Interviewer: The target is a bacterial DUF2493 domain-containing protein: MLINLRSQMKIIVCGSQNYQNQSLLTNALREYTRRHKVSTIVIGTEPGAETMTAEWAMQNGVRLSIIPTDRKVPREHAVIERNKRLIATHHDAKAVLHFVGSEGSEDLCLRALGSNMVVDDVVGAVR

The starting nanobody is: EVQLVESGGGLVQPGGSLTLSCAASGFTVRLNTNAWYRQAPGKKRELVAGIKKRGRTWYMDSVKGRFTISRDNAKNSVYLQMNSLRAEDTAVYYCATLRKTRTSGTRYKLYLLWGQGTLVTVSS

Designer: All structures and outcomes here are computed predictions, with no measurement to confirm them.

Interviewer: Numbering each chain sequentially, the first round is p.Leu98Trp, in the binder's CDR3, where leucine rests against target Leu110. Does it sacrifice binding strength?

Designer: Yes, predicted strength falls sharply. Tryptophan reaches target Glu106, Cys109, Leu110 and Leu113, but binder Lys109 loses its salt bridge to target Asp120. The bulky ring may displace the loop.

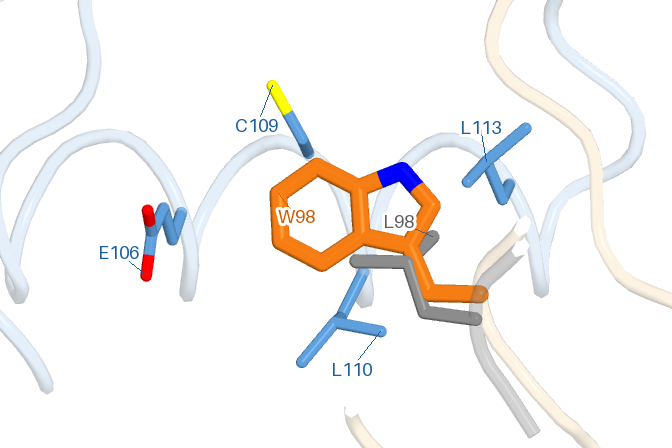
The p.Leu98Trp change, with the old side chain gray, the new one orange, and target Glu106, Cys109, Leu110 and Leu113 blue. Throughout, dashed lines are the polar contacts of just the one model drawn; the text counts only contacts that most of the models share.

Interviewer: Back on the starting design, p.Leu98Arg comes with p.Tyr111Val, whose tyrosine grazes target Leu113. Is this a better binder?

Designer: No, it is predicted to be far poorer. Arginine meets target Glu106 and Leu110, and valine still grazes Leu113, but the Asp120 bridge goes again. Position 98 may have little room, though either change could contribute.

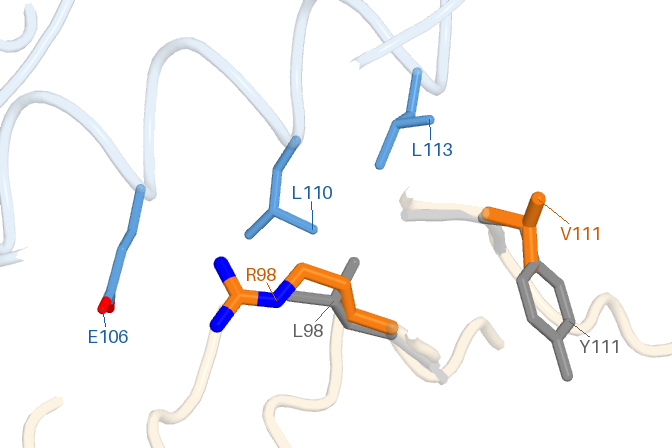
Changes p.Leu98Arg and p.Tyr111Val, with target Glu106, Leu110 and Leu113.

Interviewer: Binder Thr106 and Tyr108 form backbone hydrogen bonds with target Val123 and Asp121, respectively, and both lean on Val123. Would p.Thr106Leu with p.Tyr108Val hurt binding?

Designer: Yes, it's predicted to hurt. The backbone bonds survive, but neither new residue sits against target Val123, which may explain the loss.

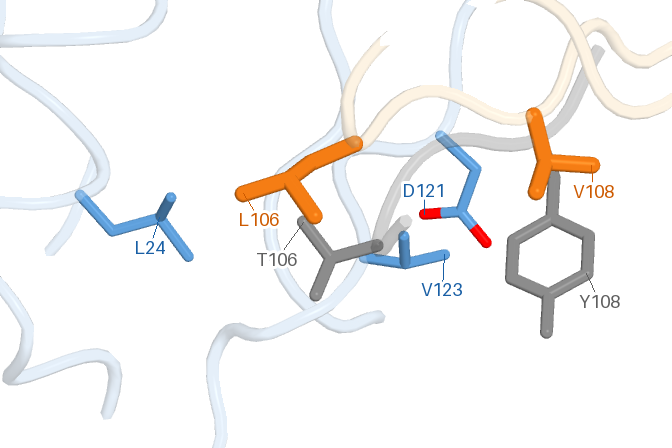
Changes p.Thr106Leu and p.Tyr108Val, with target Leu24, Asp121 and Val123.

Interviewer: Next, p.Thr106Gly joins p.Leu112Gly, whose leucine contacts target Leu113. Does this variant bind less or more avidly?

Designer: Far less avidly, by prediction, and it cannot be placed reliably on the target. Glycines remove side chains and loosen the backbone, which could unsettle CDR3.

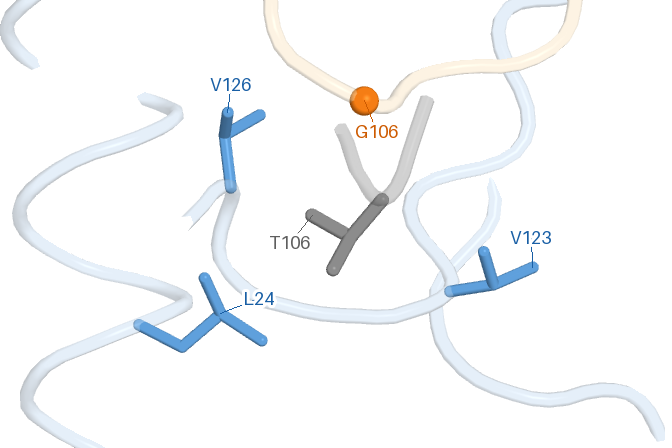
The p.Thr106Gly change, with target Leu24, Val123 and Val126.

Interviewer: The binder's own Leu110 nestles among target Cys109, Val119 and Asp121, while its Tyr111 skims target Leu113. Does p.Leu110Ile with p.Tyr111Phe sacrifice strength?

Designer: Yes, predicted strength drops. Isoleucine keeps the backbone bond to target Val119 but loses Cys109, while phenylalanine behaves like tyrosine. Binder Lys100 gains a bridge to target Asp121 as the Asp120 bridge disappears. Isoleucine's earlier branching may fit less well.

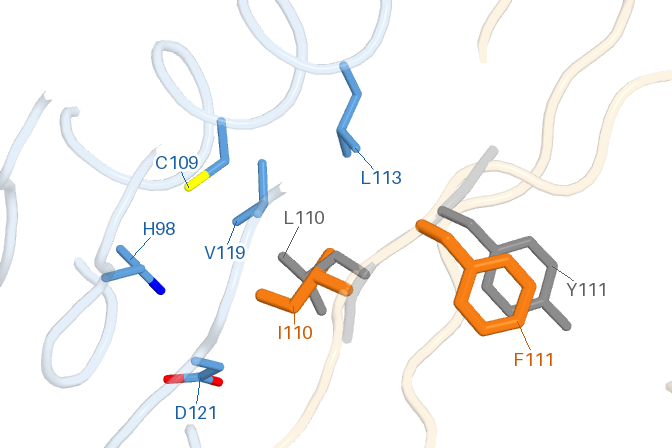
Changes p.Leu110Ile and p.Tyr111Phe, with target Cys109, Leu113, Val119 and Asp121.

Interviewer: In CDR2, p.Trp58Asn replaces a ring lying against target Leu110. Is that a better binder than the starting design?

Designer: Yes, it is predicted to be better, and becomes the best design so far. Asparagine only brushes target Asp107, but binder Asp61 and Lys100 gain salt bridges to target Lys84 and Asp121, respectively. Removing the ring may let the binder settle differently, despite bringing its Asp61 near the similarly charged target Glu81.

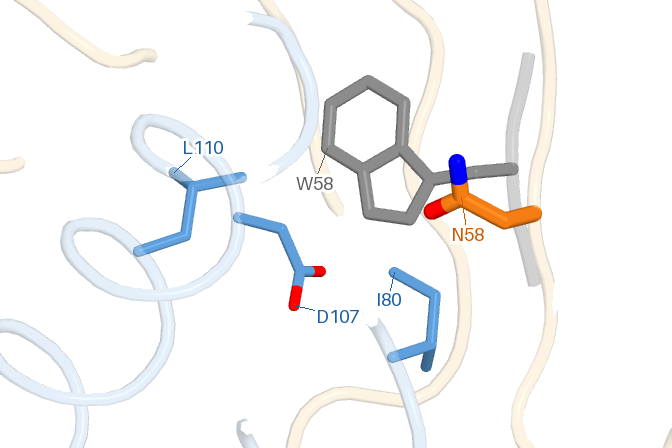
The p.Trp58Asn change, with target Ile80, Asp107 and Leu110.

Interviewer: With that carried forward, binder Arg107 bridges to target Glu31, touches Val122 and sits near the positive Arg35. Would p.Arg107Tyr hurt binding?

Designer: No, no real effect is expected. Tyrosine hydrogen-bonds to the backbone of target Ala28 and lies against Asp120 and Val122. Those contacts, and relief from repulsion, may offset the lost bridge. Arginine stays.

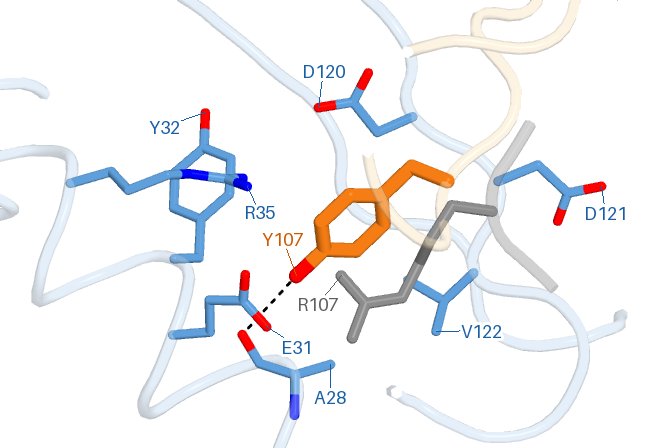
The p.Arg107Tyr change, with target Ala28, Glu31, Arg35, Asp120 and Val122.

Interviewer: Now p.Arg107Val accompanies p.Thr33Ser, in CDR1, where threonine hydrogen-bonds to target Glu106. Is binding less or more avid?

Designer: About equally avid in the prediction, so neither is kept. Serine preserves the hydrogen bond, valine contacts target Asp120, and binder Lys53 gains a bridge to target Glu106. A small hydroxyl side chain may suffice at 33.

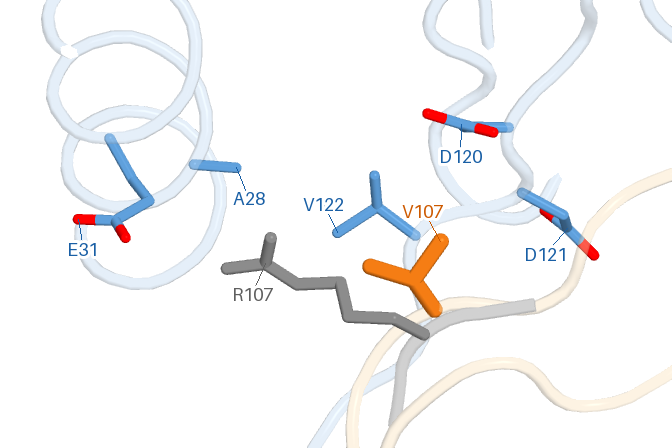
The p.Arg107Val change, with target Glu31, Asp120 and Val122.

Interviewer: Binder Arg56 forms salt bridges with target Glu76 and Glu103, and binder Leu112 meets target Leu113. Does p.Arg56Asp with p.Leu112Tyr sacrifice strength?

Designer: Yes, the predicted loss is large, and no dependable binding arrangement emerges. Aspartate facing glutamates would probably be repelled, but the tyrosine could also be responsible.

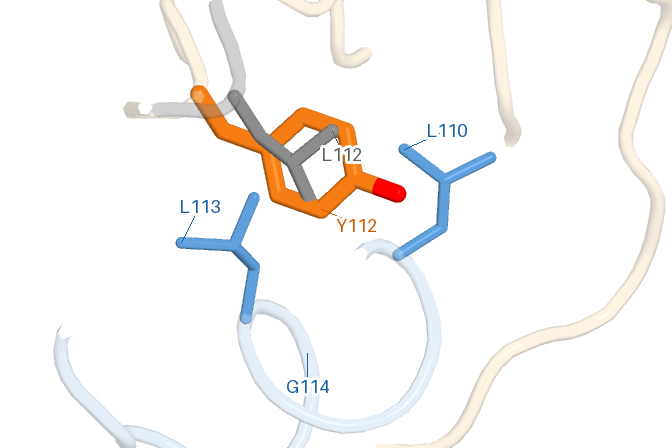
The p.Leu112Tyr change, with target Leu110, Leu113 and Gly114.

Interviewer: Suppose p.Leu112Tyr comes instead with p.Thr106Ile, whose threonine now only skims target Asp121, Val122 and Val123. Is that better than the best design so far?

Designer: No, it is modelled as a far poorer binder. Isoleucine touches target Leu24 and makes a backbone bond with Val123, while tyrosine covers target Leu110, Leu113 and Gly114. The Asp120 bridge is lost. Both rounds with Tyr112 fare badly, suggesting crowding against the target helix, though neither isolates it.

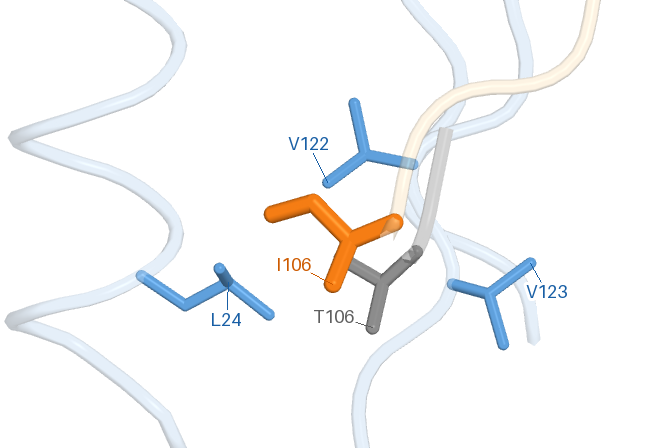
The p.Thr106Ile change, with target Leu24, Val122 and Val123.

Interviewer: Would p.Arg107Pro with p.Tyr108His hurt binding? The arginine pairs with target Glu31, and the tyrosine rests on target Val123.

Designer: No, the prediction is essentially unchanged, and neither is adopted. Proline contacts target Asp120 and Val122. Histidine loses the contact with target Val123 but retains the backbone bond to Asp121, so that packing seems dispensable here.

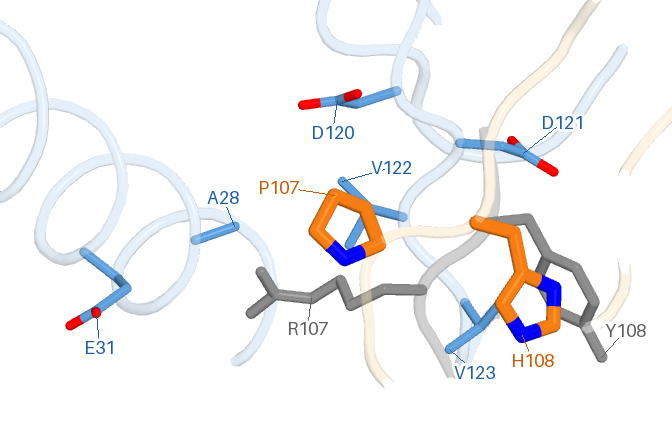
Changes p.Arg107Pro and p.Tyr108His, with target Glu31, Asp120, Asp121, Val122 and Val123.

Interviewer: Next, p.Thr33Met replaces the hydroxyl bonded to target Glu106, and p.Thr106Trp replaces the threonine skimming target Val123. Does this bind less or more avidly?

Designer: Much less avidly, as computed. Methionine touches target Glu106 and Leu110 without the hydrogen bond. Tryptophan reaches target Ala28, Glu31 and Val122, with backbone bonds to Val123 and Gly124, but the Asp120 bridge goes. The lost polar contacts may outweigh the added surface.

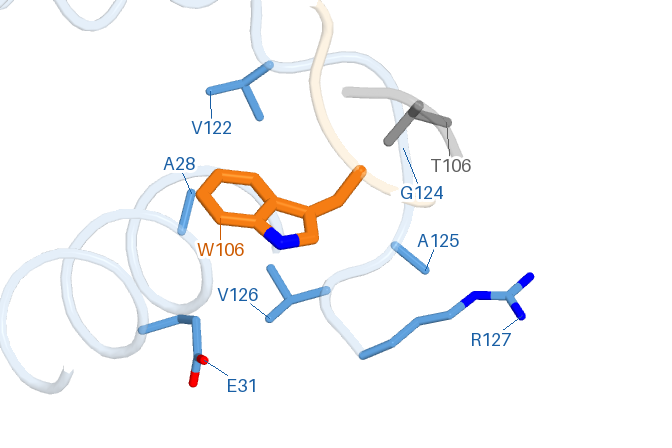
The p.Thr106Trp change, with target Ala28, Glu31, Val122 and Gly124.

Interviewer: Binder Asn32 and Gly105 have no consistent partners on the target. Does p.Asn32Phe with p.Gly105Pro sacrifice strength?

Designer: No, predicted strength improves, and both are carried forward. Phenylalanine finds no lasting contact, proline only brushes target residues Val123 through Val126, and binder Lys100 loses its bridge. The contacts don't explain the gain. Proline might stiffen CDR3 helpfully, but its share is unknown.

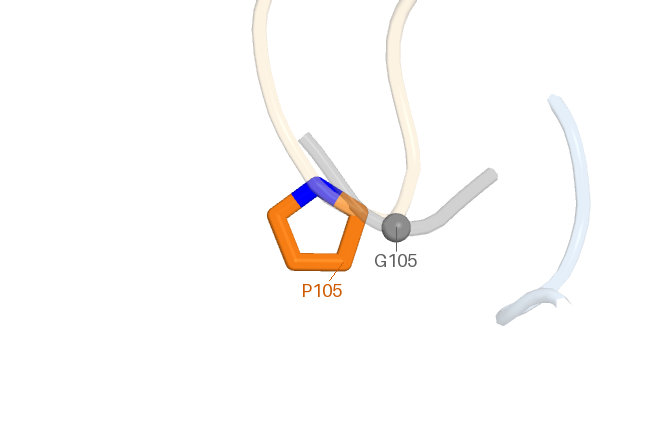
The p.Gly105Pro change, with no target residue near enough to draw.

Interviewer: Binder Lys52 lies against target Glu103 and bridges to Glu106, while binder Arg102 touches target Val126. Does p.Lys52Ser with p.Arg102Pro make a better binder?

Designer: Yes, it is predicted to be better, and is now the best design so far. Serine hydrogen-bonds to target Glu103, binder Lys53 takes over the Glu106 bridge, and binder Arg54 settles against Glu103. Proline keeps the contact with target Val126. A closer CDR2 fit, a stiffer CDR3, or both could account for it.

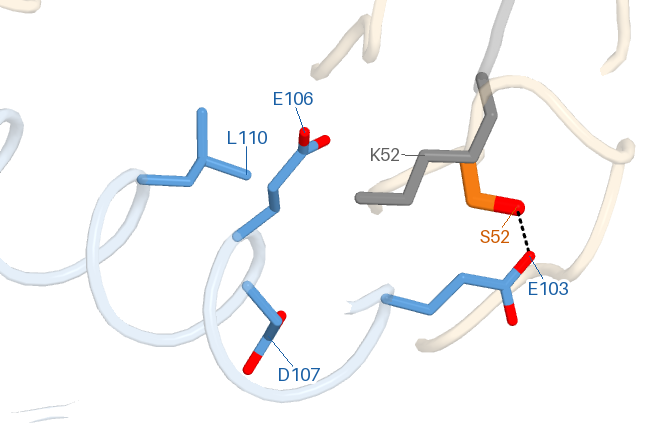
The p.Lys52Ser change, with target Glu103, Glu106, Asp107 and Leu110.

Interviewer: On that design, binder Ser104 just grazes target Val126. Would p.Ser104Thr hurt binding?

Designer: Yes, it's expected to hurt. Threonine has no stable partner, and binder Pro102, Pro105 and Tyr108 lose contacts with target Val126. Even an added methyl group may reshape this turn.

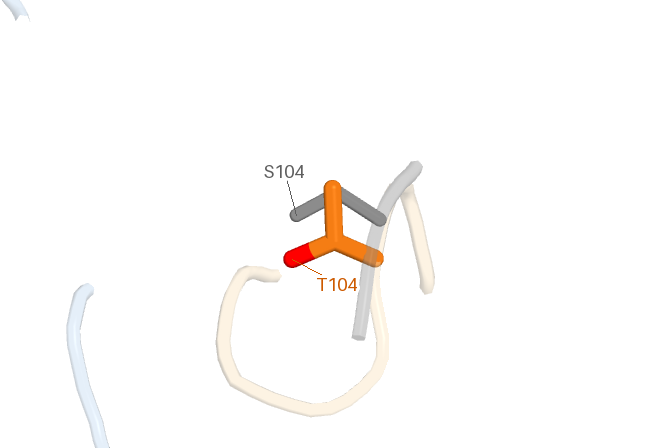
The p.Ser104Thr change, with no target residue within drawing range.

Interviewer: With p.Ser104Trp replacing that same serine, is binding less or more avid?

Designer: Less avid, by prediction. Tryptophan also finds no stable partner. Binder Pro102 and Pro105 lose their hold on target Val126, and binder Thr106 loses its backbone bond to target Val123. Both larger residues seem to disturb the loop around them.

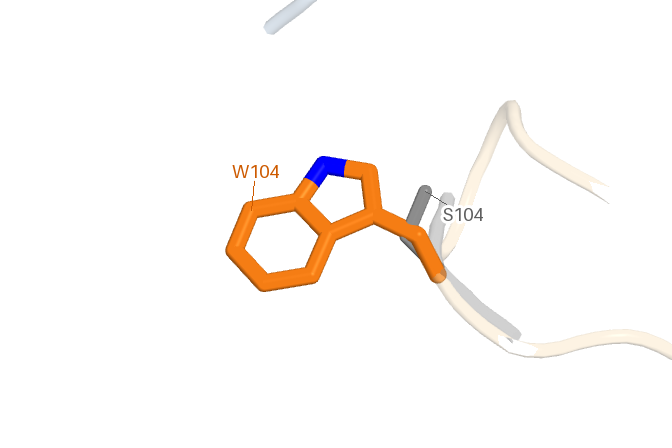
The p.Ser104Trp change, with no target residue close enough to show.

Interviewer: Binder Ser52 hydrogen-bonds to target Glu103. Binder Tyr108 now lies on target Val123 and Val126 and bonds to the backbone of Arg127. Does p.Ser52Asn with p.Tyr108Met sacrifice strength?

Designer: Yes, modelled strength falls. Asparagine keeps the hydrogen bond, but binder Lys53 loses its bridge to target Glu106. Methionine holds target Asp121 and Val123 but lets go of Val126 and Arg127. Either set of losses could matter.

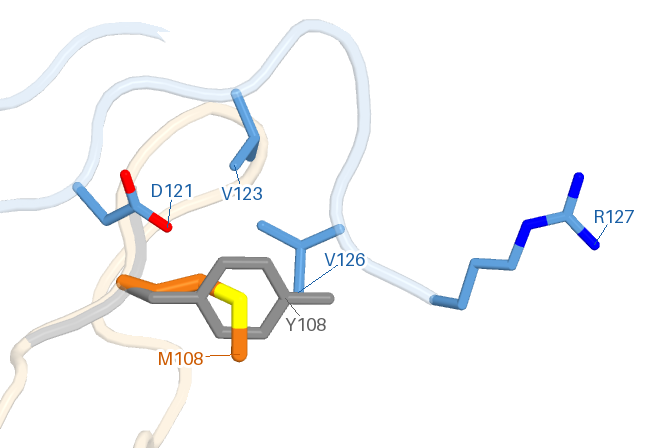
The p.Tyr108Met change, with target Asp121, Val123, Val126 and Arg127.

Interviewer: Which design is best overall?

Designer: The one carrying p.Asn32Phe, p.Lys52Ser, p.Trp58Asn, p.Arg102Pro and p.Gly105Pro, with a confidently modelled interface and far better predicted binding than the start. Its sequence is: EVQLVESGGGLVQPGGSLTLSCAASGFTVRLFTNAWYRQAPGKKRELVAGISKRGRTNYMDSVKGRFTISRDNAKNSVYLQMNSLRAEDTAVYYCATLRKTPTSPTRYKLYLLWGQGTLVTVSS

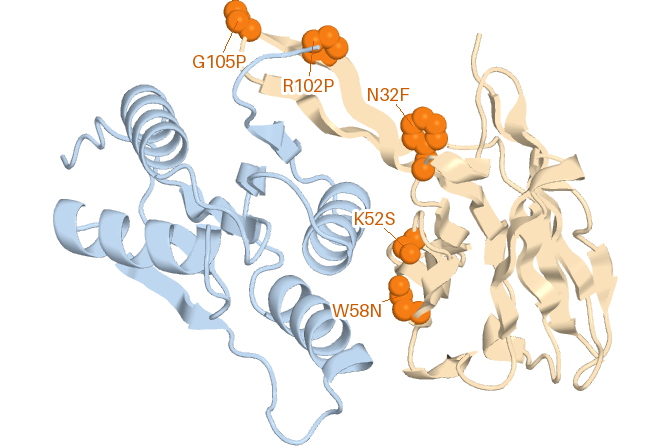
The final complex, with the target pale blue, the binder pale orange and the changed side chains as orange spheres.

Interviewer: What does this target want from a binder?

Designer: The predictions favor a CDR3 that pairs backbone to backbone with the target's closing strand and tail, through binder Pro105, Thr106, Tyr108 and Leu110. They favor leucines at binder positions 98, 110 and 112 against the neighboring target helix, which framework Tyr37 and Leu47 also contact. Around the acidic target Glu103 and Glu106, they favor small hydroxyl side chains at binder 33 and 52, with positive charges at 53, 54 and 56. Asparagine beats tryptophan at binder 58, the only gain isolated to one change, while the prolines at 102 and 105 each arrive with a partner. Binder 107 tolerates varied side chains.

The predictions argue against enlarging binder Leu98 or Ser104. From paired changes only, they also discourage replacing binder Thr106, or putting glycine or tyrosine at 112, methionine at 33 or an acid at 56. A larger side chain that touches more of this target often comes with lost contacts elsewhere and weaker predicted binding.